# Side-chain edits in a minibinder against the toxin MazF

A leucine on one strand of the bacterial toxin MazF lay against four side chains from a single helix of a 74-residue minibinder. All structures and binding effects described here are predictions, not measurements, and may be mistaken.

Target: MRNAGDVVLFRFPQADLAEGKLRPALLLGKLPGEFDDWLTCMVSSQTRHYLPDFDEIVQEGDPDFARSGLKLESVIRVGRLAVIEGDHLLGEVGRITDERLKRIKRHLADWVLE

Starting binder: QEKATISEIKQIAEMAYDYSKAGAENIILIAFNVLKNGGLSKELTEKFRKKIYAAGLKEGITEKTIKELEKKAQ

This is the structural model for those sequences.
Amino acid sequence: MRNAGDVVLFRFPQADLAEGKLRPALLLGKLPGEFDDWLTCMVSSQTRHYLPDFDEIVQEGDPDFARSGLKLESVIRVGRLAVIEGDHLLGEVGRITDERLKRIKRHLADWVLE
Amino acid sequence: QEKATISEIKQIAEMAYDYSKAGAENIILIAFNVLKNGGLSKELTEKFRKKIYAAGLKEGITEKTIKELEKKAQ
Repeated sequence: MRNAGDVVLFRFPQADLAEGKLRPALLLGKLPGEFDDWLTCMVSSQTRHYLPDFDEIVQEGDPDFARSGLKLESVIRVGRLAVIEGDHLLGEVGRITDERLKRIKRHLADWVLE
Repeated sequence: QEKATISEIKQIAEMAYDYSKAGAENIILIAFNVLKNGGLSKELTEKFRKKIYAAGLKEGITEKTIKELEKKAQ
């Protein structure tokens, strides 16, 4: 069962490398309607792309670092959104805290309403 | 199709090292799900099942737990 706040693996097509790559993503929520579609945002170990006051960093010492399933300090890129069909979500690696999820949603919503 | 499944299982088996202990068990479960649904021949299924077990054991997951994860796979 999928929940908002889950860190999942998904199939990411890789046209230029012959084989698709598996990527982590954060589930933000299931879209309304009859389809099993999920709004996600990117999870990346490329922390240089972090946008202060918008993105989140999950780092060693944070309460959700171990349970997130992540081994390296990672950025949750709040603006790097994608809708992913449930058939392309391979499963849960871990979770973030509810507090972090609320912050992410607030930052995204505030930005969209600007 | 068969090559894509093999590629995913290989990636997932290697990824166990890149995740925390809790994440590694979840990665092993994902690998079994991919194997179960991958449409591989009986011979290839057994080959990659053994590779998934080896990956889990190398991460320090007990064989008992790996068997439970395999049984849980859908």

That leucine, target Leu22, met Glu8, Gln11, Ile12 and Met15 of binder helix 1. The following loop placed Tyr19 and Ser20 beside target Gly69, while helix 2 set Asn26, Ile27 and Ile30 on the target strands bearing Leu9, Leu90 and Val93. Each mutant was made from, and compared with, the best design so far, called the working design.

1. Ser7Arg/Tyr19Ile/Ala22Glu ranked far lower. Binder Tyr19 had rested on target Gly69, Leu70 and Val93, while Ser7 and Ala22 only grazed the surface. A shorter, branched isoleucine may not span the tyrosine's patch, but the mutant gave no reliable complex in which to check this.

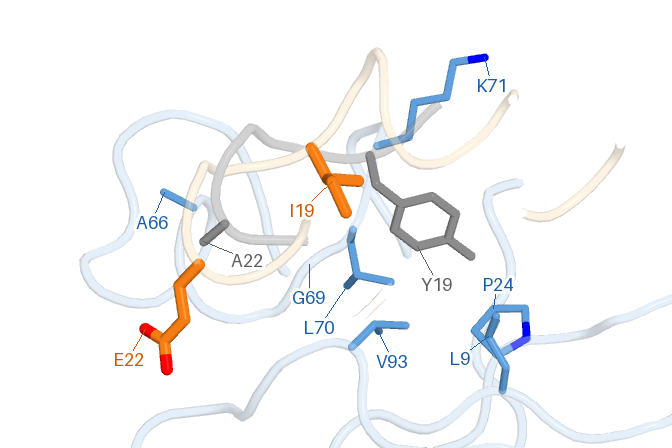
Tyr19Ile/Ala22Glu, with old side chains in gray, new ones in orange, and target residues including Ala66, Leu70 and Val93 in blue. The close-ups each come from a single predicted structure, whose polar contacts are dashed; the text counts only contacts that most of the models share.

2. Asp18Glu/Ile30Trp was expected to reduce affinity greatly. Binder Asp18 had hardly reached target Lys71, whereas Ile30 fitted against target Leu9, Leu90 and Gly91. The new binding geometry was uncertain, though a bulky indole could plausibly crowd those strands.

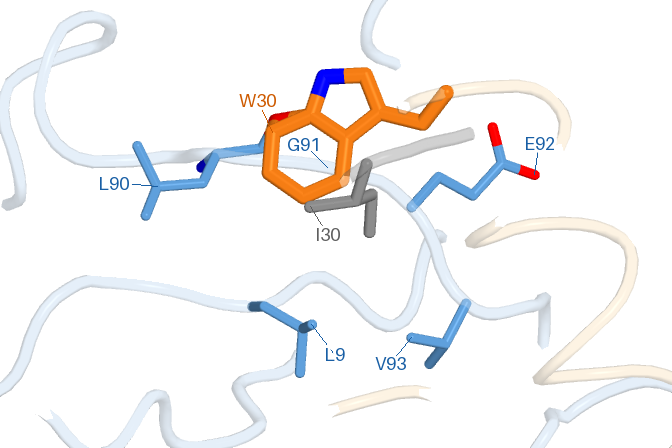
Ile30Trp beside target Leu9, Leu90 and Gly91.

3. With Tyr17Leu/Tyr19Trp/Ile30Arg, computed binding went down sharply, and no dependable arrangement emerged. Binder Tyr17 had bonded to target Lys71 through its backbone, which leucine could also supply. The enlarged ring at 19 and the charge at the nonpolar contact of position 30 were therefore likelier causes.

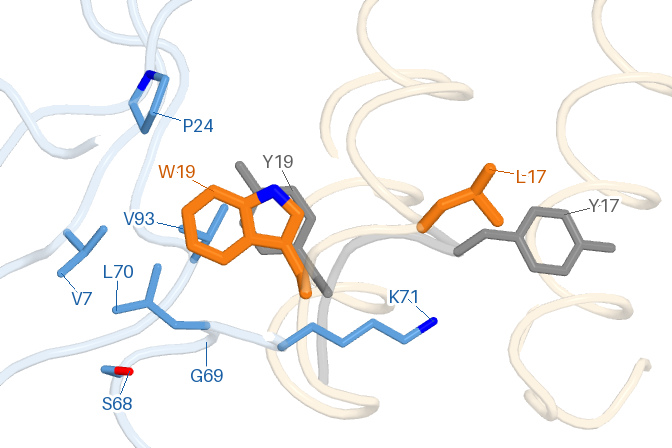
Tyr17Leu/Tyr19Trp near target Gly69, Leu70, Lys71 and Val93.

4. Ile27Gln alone was computed to be strongly unfavorable. This helix 2 isoleucine had lain against target Leu9. Glutamine's contacts could not be established, but its amide would probably give up water there without gaining a hydrogen-bond partner.

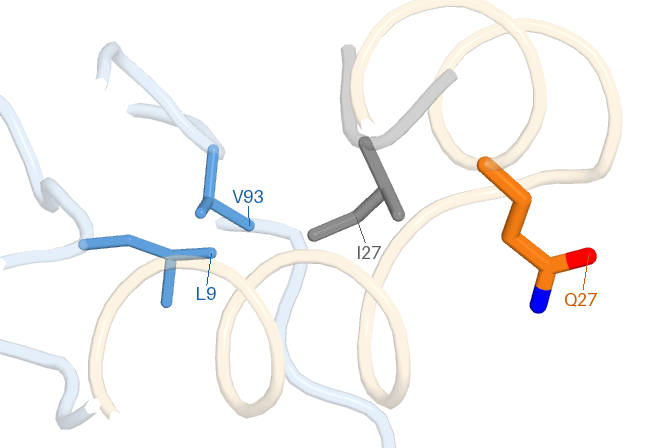
Ile27Gln overlaid on the working design's pose, with target Leu9 and Val93.

5. Ser20Asp ranked lower. The binder's loop serine had hydrogen-bonded to the backbone of target Ala66 and shared a backbone-to-backbone bond with target Gly69. Although the mutant's placement was unclear, chemistry suggested a reason: charged aspartate cannot donate a hydrogen bond to a backbone carbonyl as serine can.

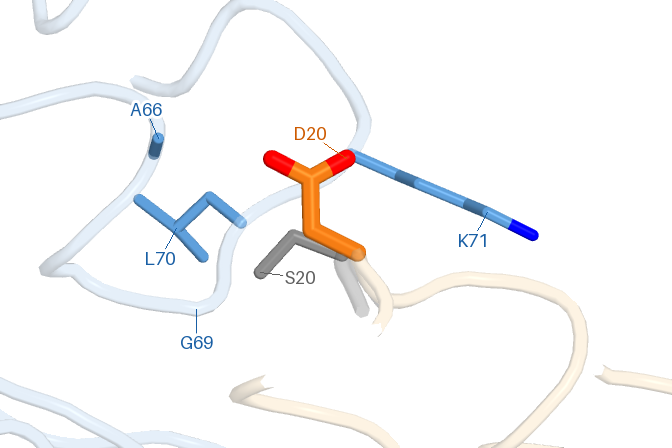
Ser20Asp beside target Ala66, Gly69 and Leu70.

6. Tyr19Glu/Ser20Phe/Gly23Tyr was expected to hurt badly, and it yielded no trustworthy complex. It removed the binder ring that covered target Leu70 and Val93, along with the hydroxyl bonded to target Ala66. It also added bulk where binder Gly23 had skimmed target Gly69 and Val93. Any of these could have contributed.

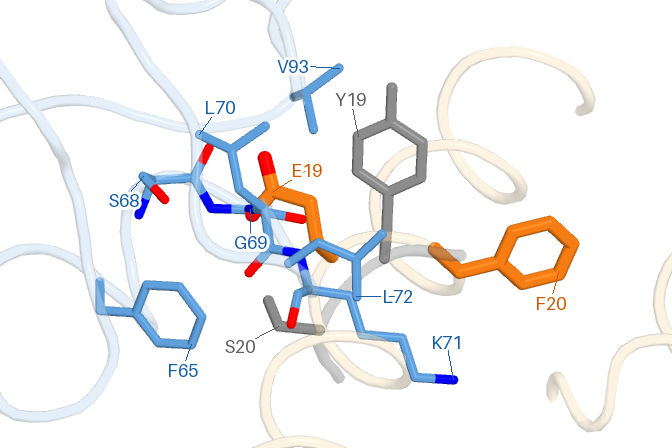
Tyr19Glu/Ser20Phe superimposed on the earlier pose, near target Gly69, Leu70 and Val93.

7. Computed binding fell steeply with Ile12Met/Ser20Ala. Binder Ile12 had touched target Leu22, and Ser20 had bonded to target Ala66. Alanine cannot make that side-chain bond, and flexible methionine may pack less snugly, but the new contacts were unresolved.

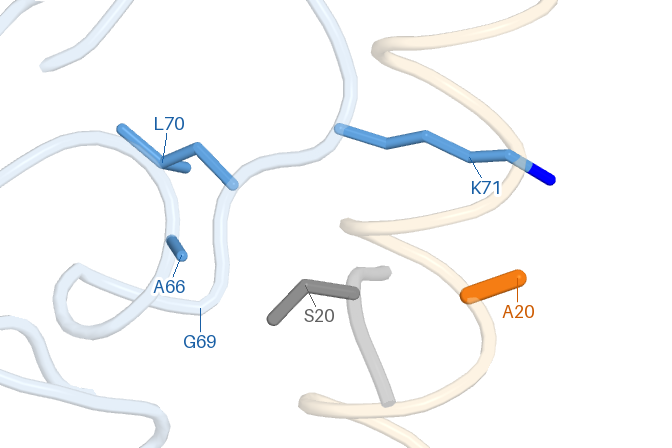
Ser20Ala overlaid on the earlier pose, beside target Ala66 and Gly69.

8. Ser20Asn was expected to enhance affinity and became the working design. Binder Asn20 kept the serine's contacts with target Ala66 and Gly69, and added both packing against target Leu70 and a hydrogen bond to its backbone. The longer amide, able to donate and accept, apparently bridged this stretch of exposed backbone. Similarly shaped aspartate had ranked below serine, suggesting that reach alone was insufficient.

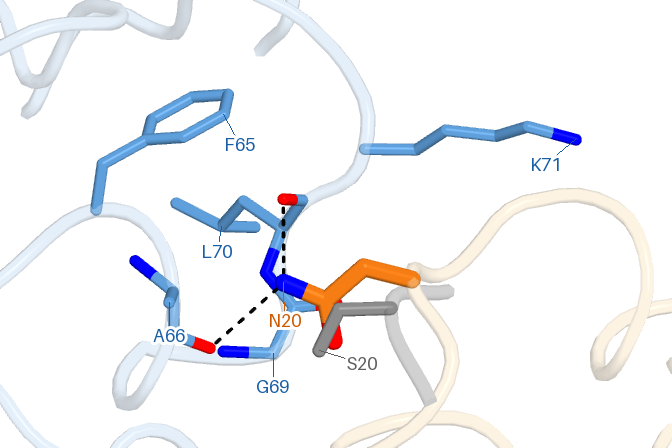
Ser20Asn among target Ala66, Gly69, Leu70 and Lys71.

9. Glu8Gly/Ile12Lys/Gly23Arg was computed to be highly unfavorable, with no well-defined binding mode. Binder Glu8 had formed a salt bridge with target Arg11, which glycine cannot do. Lysine also brought charge to the nonpolar contact with target Leu22, and arginine may have lacked room near target Gly69 and Val93.

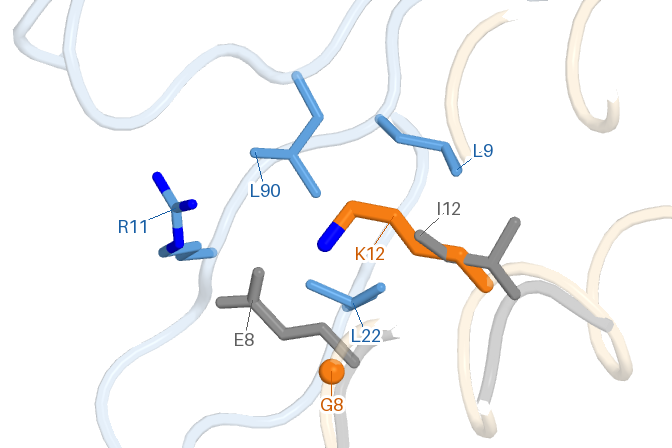
Glu8Gly/Ile12Lys placed on the earlier pose, with target Arg11, Leu22 and Leu90.

10. Gln11Leu/Asn20Val ranked far below the working design. Both binder amides had bonded to target backbone, Gln11 at Gly20 and Leu22, and Asn20 at Ala66 and Leu70. The mutant could not be placed reliably, perhaps because hydrocarbon side chains can replace none of those bonds.

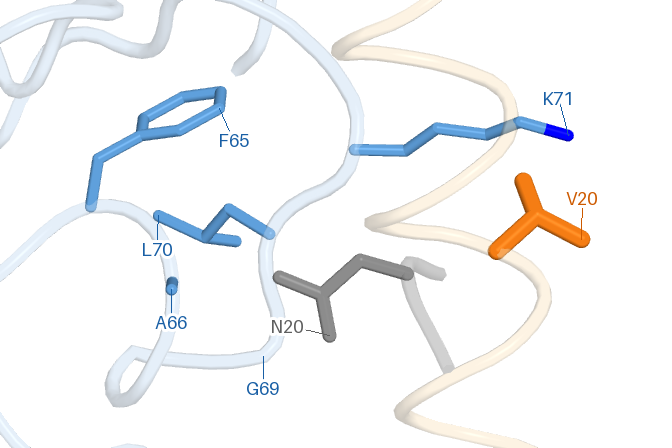
Asn20Val overlaid on the earlier pose, near target Ala66, Gly69 and Leu70.

11. For Lys3Tyr/Tyr19Glu/Asn26Met, a large loss of affinity was predicted. Binder Lys3 had made no lasting contact, but Tyr19 and Asn26 both leaned on target Val93, and Asn26 also bonded to its backbone. Disturbing both partners of that valine was a plausible cause, although the mutant's interface remained uncertain.

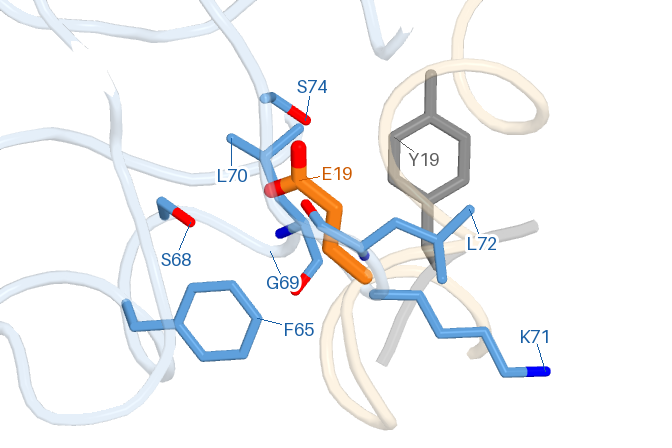
Tyr19Glu superimposed on the earlier pose, beside target Gly69, Leu70 and Lys71.

12. Gln11Met/Tyr19Phe/Asn20His sent computed binding far down and left no credible pose. Phenylalanine preserved the binder's ring at 19, but both amides that had bonded to the target backbone around Leu22 and Leu70 were again replaced. The value of the tyrosine hydroxyl could therefore not be judged.

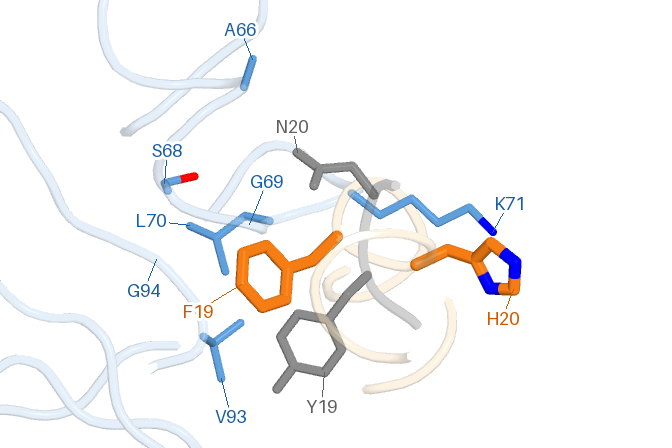
Tyr19Phe/Asn20His placed on the earlier pose, with target Ala66, Leu70 and Val93.

13. Ile27Arg was expected to hurt severely. It exchanged the binder's nonpolar contact with target Leu9 for a long, charged side chain whose position could not be settled. Together with the glutamine mutant, it suggested that this site needed a hydrophobic residue.

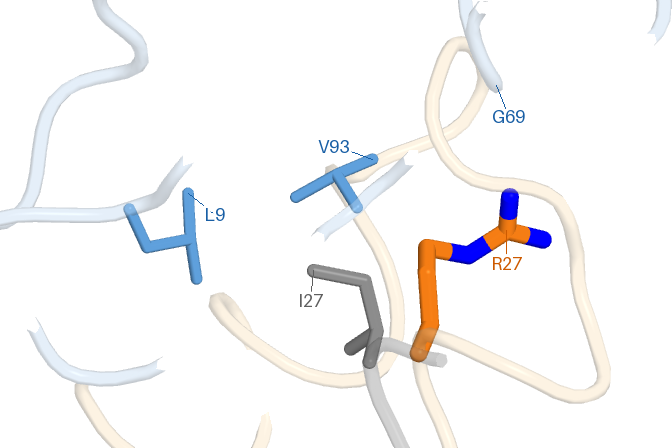
Ile27Arg overlaid on the earlier pose, near target Leu9, Gly69 and Val93.

14. Gln1Ser/Ile12Leu ranked far higher, and both edits were carried forward. Binder position 1 had no persistent target contact before or after, while Leu12 met target Leu22 as isoleucine had. Elsewhere, binder Ile27 gained contact with target Val93, and Ile30 lost contact with target Leu9. Leucine's different branching may have let the helices settle better, but it was not tested alone, and the contacts did not explain so large a gain.

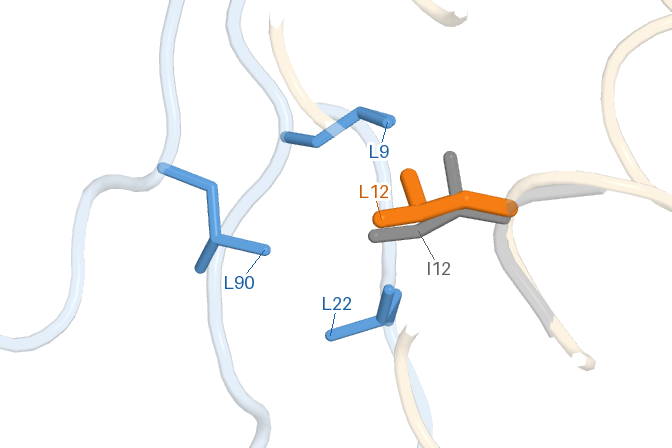
Ile12Leu beside target Leu9, Leu22 and Leu90.

15. Gln11Thr/Ala22Ile/Gly23Met was computed to be very unfavorable. Threonine was probably too short to reproduce the bonds from binder Gln11 to target Gly20 and Leu22. The other edits enlarged two small helix 2 residues that had just brushed target Val93, so crowding was also possible. No reliable structure distinguished these explanations.

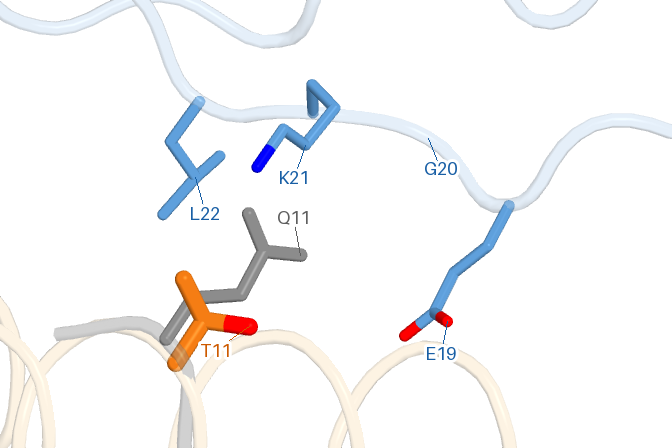
Gln11Thr superimposed on the earlier pose, with target Gly20, Lys21 and Leu22.

16. Glu8Asp/Tyr17Pro/Phe48Tyr was expected to help, and all three edits entered the working design. Binder Asp8 kept the salt bridge to target Arg11 while its packing shifted from that arginine to target Leu90. Pro17 retained the backbone bond to target Lys71 and may have stiffened the end of helix 1. Position 48, in helix 3, made no consistent target contact in either form, and binder Tyr19 lost its packing against target Leu70. No single edit could be credited.

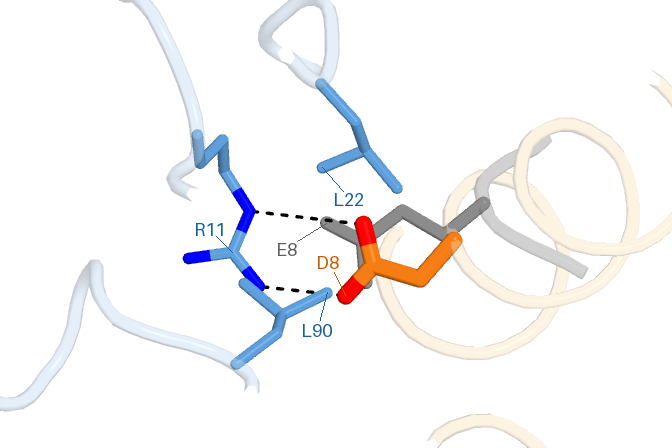
Glu8Asp near target Arg11, Leu22 and Leu90.

17. Gln11Glu/Asp18Ser/Asn20Val ranked far lower. Binder Glu11 gained a salt bridge to target Arg11 and contact with Lys21, and kept the bond to Leu22, but lost the one to Gly20. Binder Val20 touched target Gly69 and Lys71 and retained the backbone bond to Gly69, but lost the bonds to Ala66 and Leu70. Position 18 remained peripheral. Binder Tyr19 regained target Leu70, while Ser7 lost its packing against target Glu19. The added contacts apparently could not offset the missing hydrogen bonds.

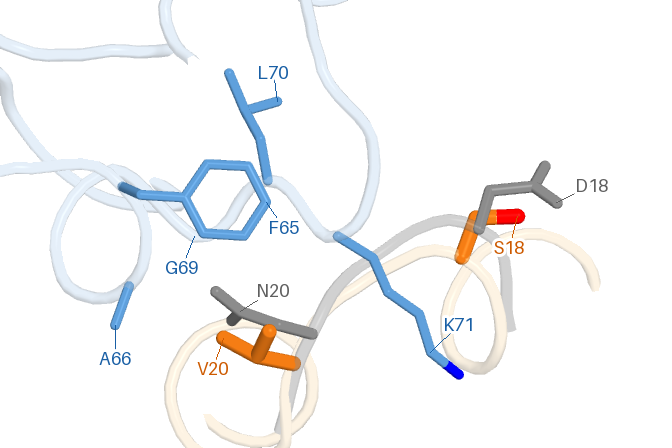
Asp18Ser/Asn20Val beside target Ala66, Gly69, Leu70 and Lys71.

The best design overall was mutant 16, which carried Gln1Ser/Glu8Asp/Ile12Leu/Tyr17Pro/Ser20Asn/Phe48Tyr. It ranked far above the start, and its interface was predicted with confidence.

Final binder: SEKATISDIKQLAEMAPDYNKAGAENIILIAFNVLKNGGLSKELTEKYRKKIYAAGLKEGITEKTIKELEKKAQ

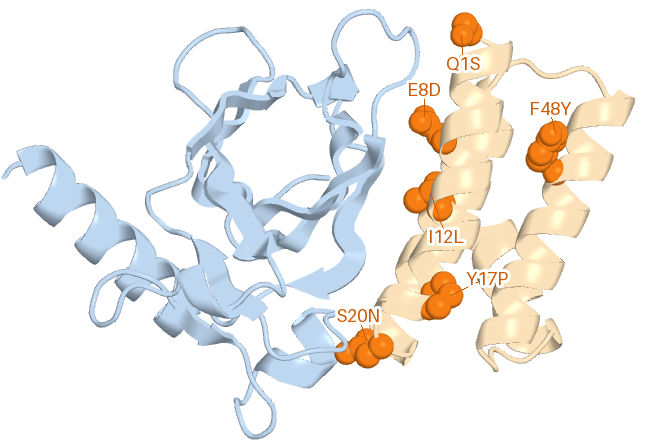
The whole final complex, with the target in pale blue, the binder in pale orange, and side chains that differ from the start as orange spheres.

The predictions favored a binder with a hydrophobic center flanked by hydrogen bonds to the target's backbone. In the center, binder Leu12 and Met15 covered target Leu22, Met15 and Ile27 covered Leu9, Tyr19 and Ile27 met Val93, and Ile30 lay on Leu90 and Gly91. Around them, neutral amides suited the exposed backbone: binder Gln11 at target Gly20 and Leu22, Asn20 at Ala66 and Leu70, and Asn26 at Val93. An acid at binder position 8 paired with target Arg11, and position 17 held target Lys71 through its backbone.

Single edits gave the firmest guidance, favoring asparagine over serine or aspartate at 20, and isoleucine over polar or charged replacements at 27. Less directly, the predictions for combined edits argued against replacing the amides or Tyr19, placing charge at 12 or 30, and adding bulk at 22, 23 or 30.